The target was a divalent cation tolerance protein, and the binder was an antibody Fv with a heavy and a light chain.

Target sequence: MIVLVETTASSRDEAERIARLCVERGLAACANIDEVRSIYRWQGEMQEETEFRILLKTARESLDALSALIRTNHSYEEPAILALEVCGGSPSFLAWVKENSRGEGG

Starting binder: VH: EVQLVESGGGLVQPGGSLRLSCAASGFTISDYYMHWVRQAPGKGLEWVAYISTRSGLTSYADSVKGRFTISADTSKNTAYLQMNSLRAEDTAVYYCAREKLGKPTGLDYWGQGTLVTVSS VL: DIQMTQSPSSLSASVGDRVTITCRASQSVYLFLAWYQQKPGKAPKLLIYSASKLQSGVPSRFSGSRSGTDFTLTISSLQPEDFATYYCQQSLSLIQTFGQGTKVEIK

The target site comprised a helix carrying Arg17, Arg20, Leu21, Glu24 and Arg25, a helical stretch from Ala65 to Asn73, and the loop residues Gly26, Leu27, Gly103 and Glu104. Numbering runs sequentially along each chain, and residues without a heavy-chain or light-chain label belong to the target.

All structures and effects here were predicted by computer, and real binding may differ. Each trial modified the reference, meaning the best design up to that point, and was compared with it.

## Trial 1: Light-chain 31

Light-chain leucine 31, in CDR-L1, was changed to proline. The leucine had made no steady target contact. The mutation was expected to help, and it entered the reference. Proline rested against Ala65, light-chain Gln27 gained a hydrogen bond to Thr72, and light-chain Tyr30 left Asp64, Ala65 and Ala68. Proline restricts the backbone, so it may have reshaped the loop.

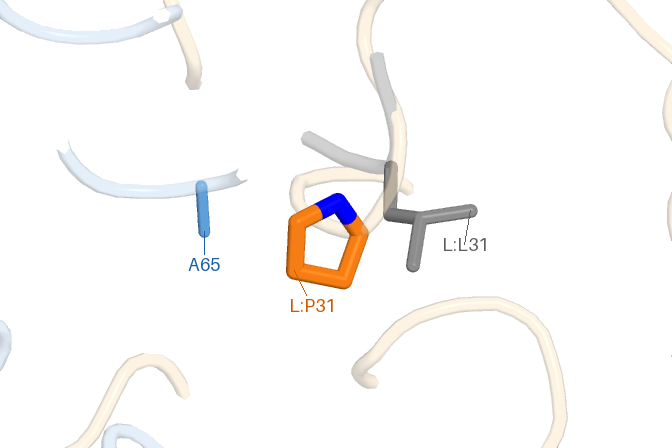
Light-chain leucine 31 to proline near Ala65, with the old side chain gray, the new one orange and target residues blue. Dashes in these pictures mark polar contacts in a single prediction; only those that persist from model to model count as bonds in the text.

## Trial 2: Heavy-chain 50 and 54

In heavy-chain CDR-H2, tyrosine 50 became asparagine and arginine 54 became methionine. The tyrosine had hydrogen-bonded to Arg25, while the arginine only grazed Glu24. Predicted affinity was essentially unchanged, and the reference stayed. Asparagine made no steady contact and methionine still only grazed Glu24, suggesting that the lost hydrogen bond was dispensable.

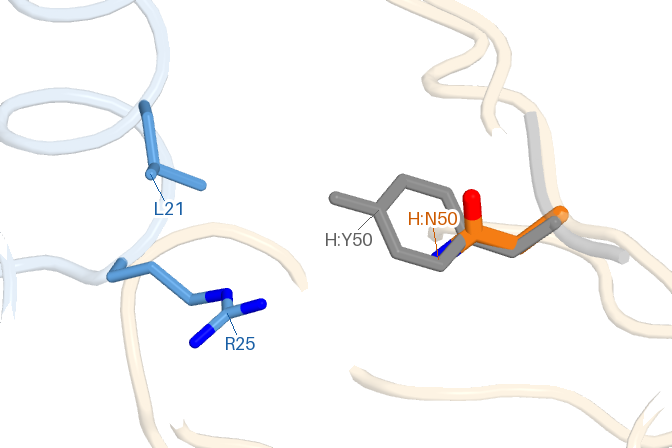
Heavy-chain tyrosine 50 to asparagine, with Leu21 and Arg25.

## Trial 3: Light-chain 32

Light-chain phenylalanine 32, which lay against Leu27 from CDR-L1, was mutated to tyrosine. The calculation strongly disfavored this, and no reliable complex emerged. Tyrosine adds only a hydroxyl, which may have lacked room or a polar partner in this hydrophobic spot.

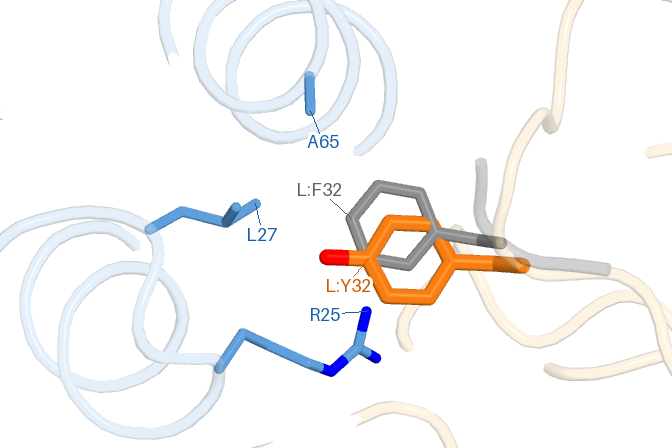
Light-chain phenylalanine 32 to tyrosine, with Arg25, Leu27 and Ala65.

## Trial 4: Light-chain 92

Light-chain leucine 92, in CDR-L3, was changed to phenylalanine. It had nestled against Ala68, Leu69 and Thr72, with its backbone hydrogen-bonded to Asn73. The mutation was expected to reduce affinity sharply. The binder could not be placed with confidence, perhaps because a rigid ring was too bulky against this helix.

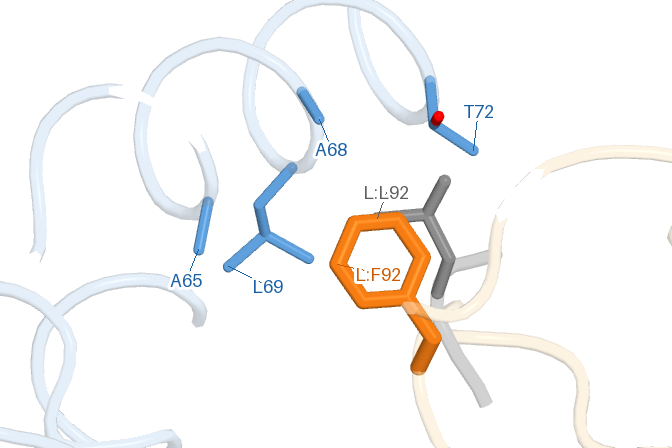
Light-chain leucine 92 to phenylalanine, with Ala65, Ala68, Leu69 and Thr72.

## Trial 5: Heavy-chain 33 and light-chain 53

Heavy-chain tyrosine 33 to histidine was paired with light-chain lysine 53 to tyrosine. The original tyrosine, in CDR-H1, had hydrogen-bonded to Glu24 and leaned on Arg25; the CDR-L2 lysine had formed a salt bridge with Glu104. The pair was expected to hurt badly and left the binding geometry uncertain. Histidine has a shorter reach than tyrosine, and tyrosine lacks lysine's charge, so either could have been responsible.

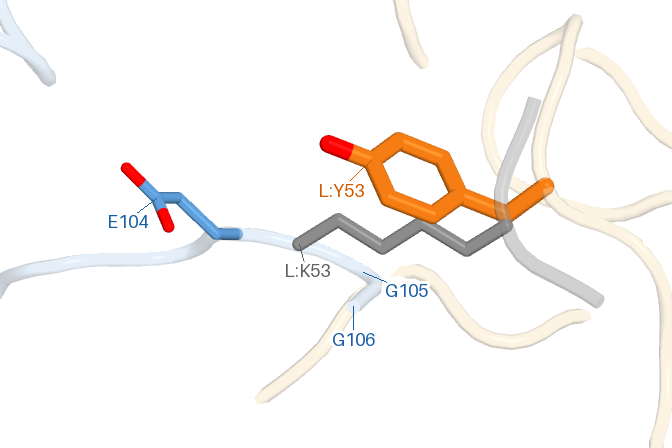
Light-chain lysine 53 to tyrosine, with Glu104, Gly105 and Gly106.

## Trial 6: Heavy-chain 52 and light-chain 94

Heavy-chain serine 52, hydrogen-bonded to Glu24, became leucine. Light-chain leucine 94, which touched Leu21 and Asn73 and bonded to the latter through its backbone, became arginine. A large loss of affinity was predicted, with no dependable arrangement of the complex. Removing a hydroxyl beside Glu24 or placing a charge against Leu21 could each explain it.

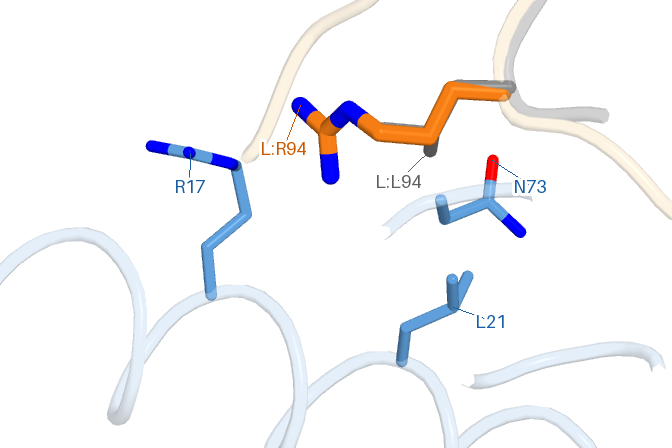
Light-chain leucine 94 to arginine, overlaid on the earlier design's pose, with Arg17, Leu21 and Asn73.

## Trial 7: Light-chain 27

Light-chain glutamine 27, the CDR-L1 residue hydrogen-bonded to Thr72, was mutated to glutamate. This was disfavored by the calculation. Glutamate formed a salt bridge with Arg71 in place of the Thr72 bond. An exposed ion pair competes with water, and this one apparently did not repay the loss.

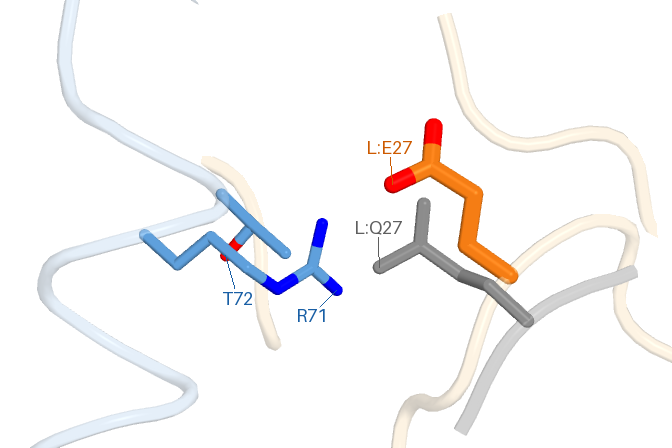
Light-chain glutamine 27 to glutamate, with Arg71 and Thr72.

## Trial 8: Heavy-chain 101

Heavy-chain leucine 101, lying against Glu24 in CDR-H3, was changed to isoleucine. The mutation was expected to make little difference and was not retained. Isoleucine kept the same contact, so the side chain's branching seemed unimportant.

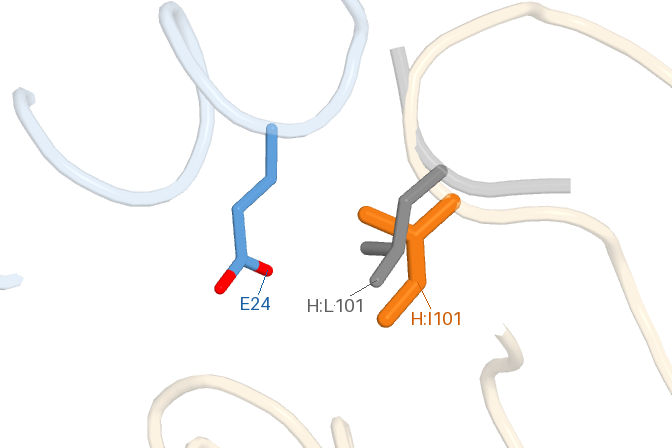
Heavy-chain leucine 101 to isoleucine, with Glu24.

## Trial 9: Heavy-chain 103 and light-chain 92

Heavy-chain lysine 103, which touched Glu104 and Gly105 from CDR-H3, became arginine. Light-chain leucine 92, seated on Ala68, Leu69 and Thr72, became tyrosine. The calculation weighed heavily against the pair and yielded no trustworthy complex. Trial 4 cast suspicion on the aromatic ring at light-chain 92, although the arginine was never tested alone.

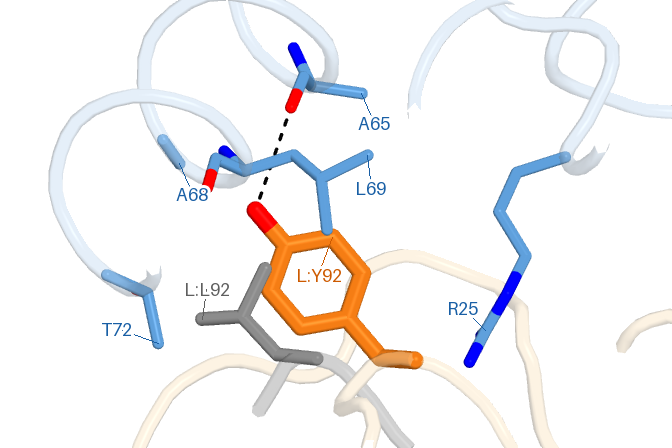
Light-chain leucine 92 to tyrosine, with Arg25, Ala65, Ala68, Leu69 and Thr72.

## Trial 10: Heavy-chain 103

Heavy-chain lysine 103, still beside Glu104 and Gly105, was mutated to tyrosine. This was expected to enhance affinity, and the variant became the reference. Tyrosine lay across Leu27, Gly103 and Glu104 and made a backbone-to-backbone hydrogen bond with Arg25.

Arg25 also gained a salt bridge with heavy-chain Glu99, a hydrogen bond to the backbone of heavy-chain Gly102, and contact with light-chain Phe32. It lost its bond to the backbone of light-chain Ser91, and light-chain Pro31 left Ala65. The broad ring probably anchored CDR-H3 where the antibody could surround Arg25.

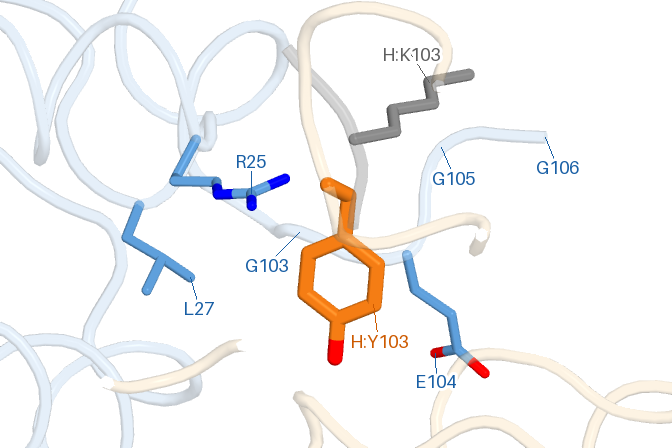
Heavy-chain lysine 103 to tyrosine, with Arg25, Leu27 and Gly103 through Gly106.

## Trial 11: Heavy-chain 33 and light-chain 91

Heavy-chain tyrosine 33 to lysine was combined with light-chain serine 91 to glutamine. The tyrosine had engaged Glu24 and Arg25, while the serine merely brushed Arg25. The combination was expected to hurt greatly, and the complex was too uncertain to interpret. Lysine might have repelled Arg25, or glutamine might have crowded it.

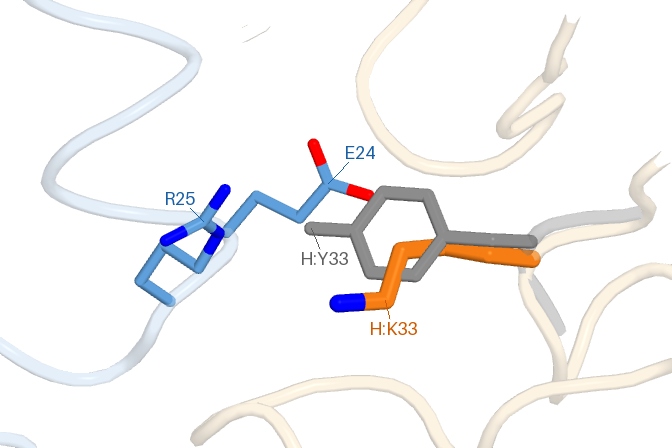
Heavy-chain tyrosine 33 to lysine, with Glu24 and Arg25.

## Trial 12: Heavy-chain 103 and light-chain 94

Heavy-chain tyrosine 103, covering Leu27, Gly103 and Glu104, became tryptophan. Light-chain leucine 94, against Arg17, Leu21 and Asn73, became methionine. The calculation showed no clear preference, so the reference stood. Tryptophan reproduced the tyrosine's contacts, including the backbone bond with Arg25. Methionine kept Arg17, Leu21 and the backbone bond to Asn73. Both substitutions seemed to preserve the necessary chemistry.

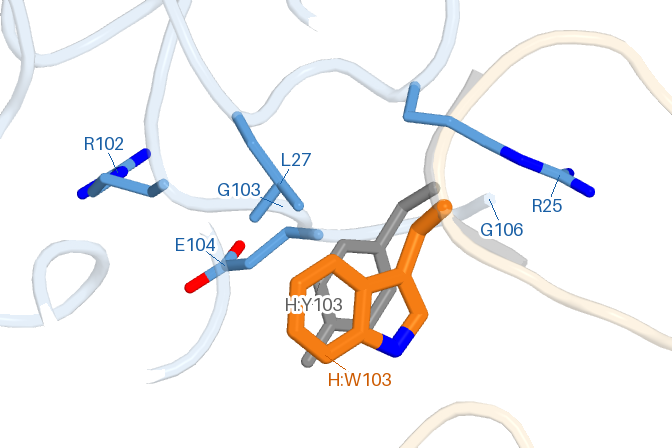
Heavy-chain tyrosine 103 to tryptophan, with Arg25, Leu27, Arg102, Gly103, Glu104 and Gly106.

## Trial 13: Light-chain 32

Light-chain phenylalanine 32, now touching Arg25, Leu27 and Leu69, was changed to leucine. Affinity was expected to fall steeply. Leucine only skimmed Arg25. Heavy-chain Pro104 gained contact with Arg25, but heavy-chain Tyr33 lost Glu24 and Arg25, and heavy-chain Gly102 lost its bond with Glu24. Together with trial 3, this suggested a space that leucine underfilled and that did not accept an added hydroxyl.

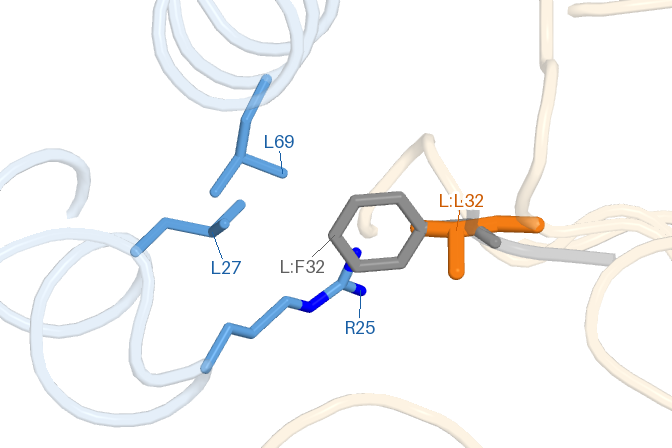
Light-chain phenylalanine 32 to leucine, with Arg25, Leu27 and Leu69.

## Trial 14: Heavy-chain 103

Heavy-chain tyrosine 103, spanning Leu27, Gly103 and Glu104, was mutated to valine. The calculation disfavored it by a wide margin. Valine touched only Gly105. Arg25 returned to light-chain Ser91 and lost the partners gained in trial 10. A small hydrophobic side chain apparently could not hold the loop as a large ring did.

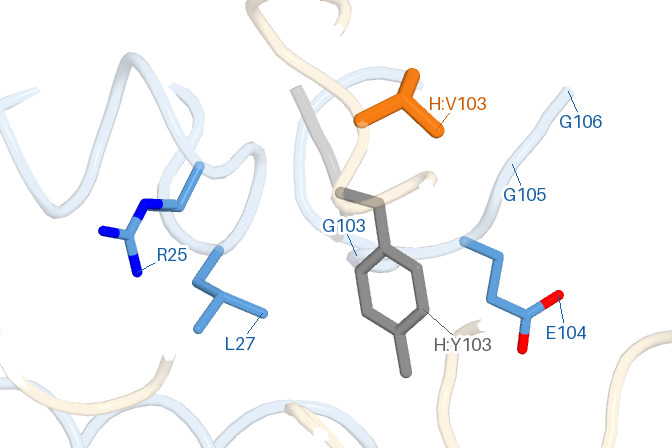
Heavy-chain tyrosine 103 to valine, with Arg25, Leu27 and Gly103 through Gly106.

## Trial 15: Heavy-chain 54 and light-chain 94

Heavy-chain arginine 54, only in passing contact with Glu24, became serine. Light-chain leucine 94, against Arg17, Leu21 and Asn73, again became methionine. The pair was favored by the calculation, and both mutations joined the reference. Serine hardly met Glu24, methionine behaved as in trial 12, and heavy-chain Leu57 gained contact with Arg20. CDR-H2 may have settled closer to the helix, but neither mutation was tested alone, so the credit could not be assigned.

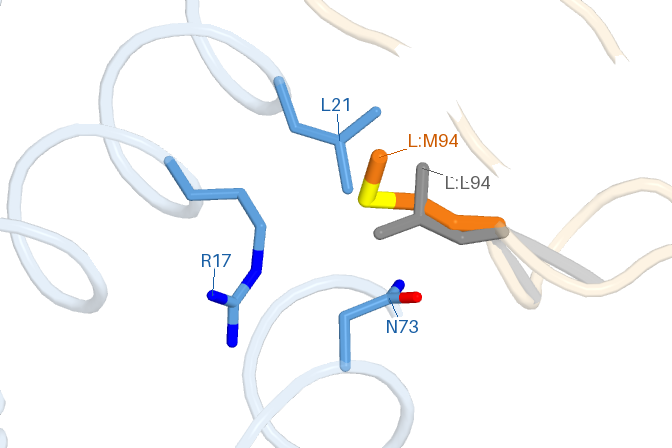
Light-chain leucine 94 to methionine, with Arg17, Leu21 and Asn73.

## Trial 16: Heavy-chain 102 and 103

Heavy-chain glycine 102 became glutamine, and heavy-chain tyrosine 103 became histidine. The glycine backbone had bonded to Glu24 and Arg25, while the tyrosine covered Leu27, Gly103 and Glu104. Together they were expected to reduce affinity severely.

Glutamine touched Arg25 and Gly26 but lacked the glycine's hydrogen bonds. Histidine kept the Arg25 backbone bond and Glu104 contact and bonded to the Gly103 backbone, but missed Leu27. Light-chain Ser91 regained Arg25, light-chain Phe32 lost it, and the salt bridge from light-chain Lys53 to Glu104 disappeared. Either the added side chain or the smaller ring may have unsettled the loop.

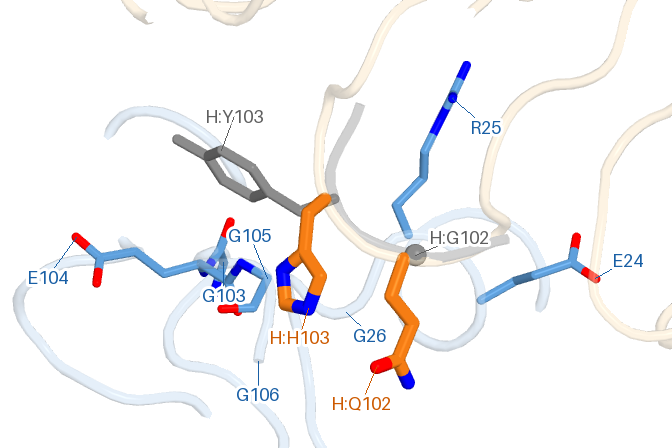
Heavy-chain glycine 102 to glutamine and tyrosine 103 to histidine, with Glu24 through Gly26 and Gly103 through Gly106.

## The resulting design

The best design came from trial 15 and carried light-chain Pro31 and Met94 with heavy-chain Ser54 and Tyr103. The calculation favored it far above the start and modelled its interface confidently.

Final binder: VH: EVQLVESGGGLVQPGGSLRLSCAASGFTISDYYMHWVRQAPGKGLEWVAYISTSSGLTSYADSVKGRFTISADTSKNTAYLQMNSLRAEDTAVYYCAREKLGYPTGLDYWGQGTLVTVSS VL: DIQMTQSPSSLSASVGDRVTITCRASQSVYPFLAWYQQKPGKAPKLLIYSASKLQSGVPSRFSGSRSGTDFTLTISSLQPEDFATYYCQQSLSMIQTFGQGTKVEIK

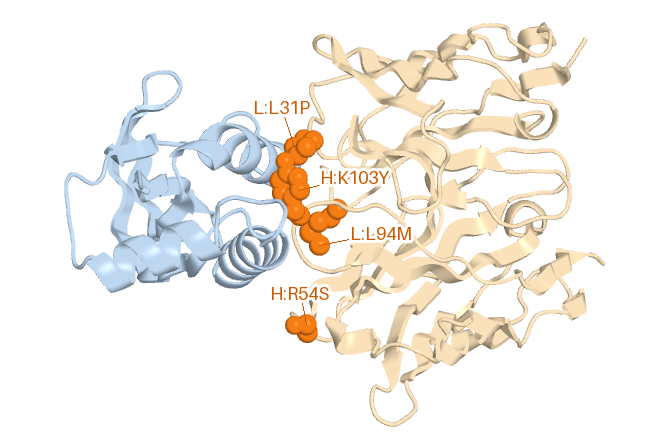
The final complex, with the target pale blue, the binder pale orange and side chains differing from the start as orange spheres.

The predictions favored a binder that enclosed Glu24 and Arg25. Glu24 took hydrogen bonds from heavy-chain Tyr33, Ser52 and Ser55 and the Gly102 backbone, while Arg25 paired with heavy-chain Glu99. Around this polar center, they favored a large aromatic at heavy-chain 103, phenylalanine at light-chain 32, leucine at light-chain 92, and leucine or methionine at light-chain 94. At the edges, they preferred proline at light-chain 31 and glutamine over glutamate at light-chain 27.

The changes to avoid, on these predictions, were aromatics at light-chain 92, tyrosine or leucine at light-chain 32, and valine at heavy-chain 103. Replacing heavy-chain Tyr33, Ser52 or Gly102, or light-chain Lys53, also looked risky, though that evidence came only from paired mutations.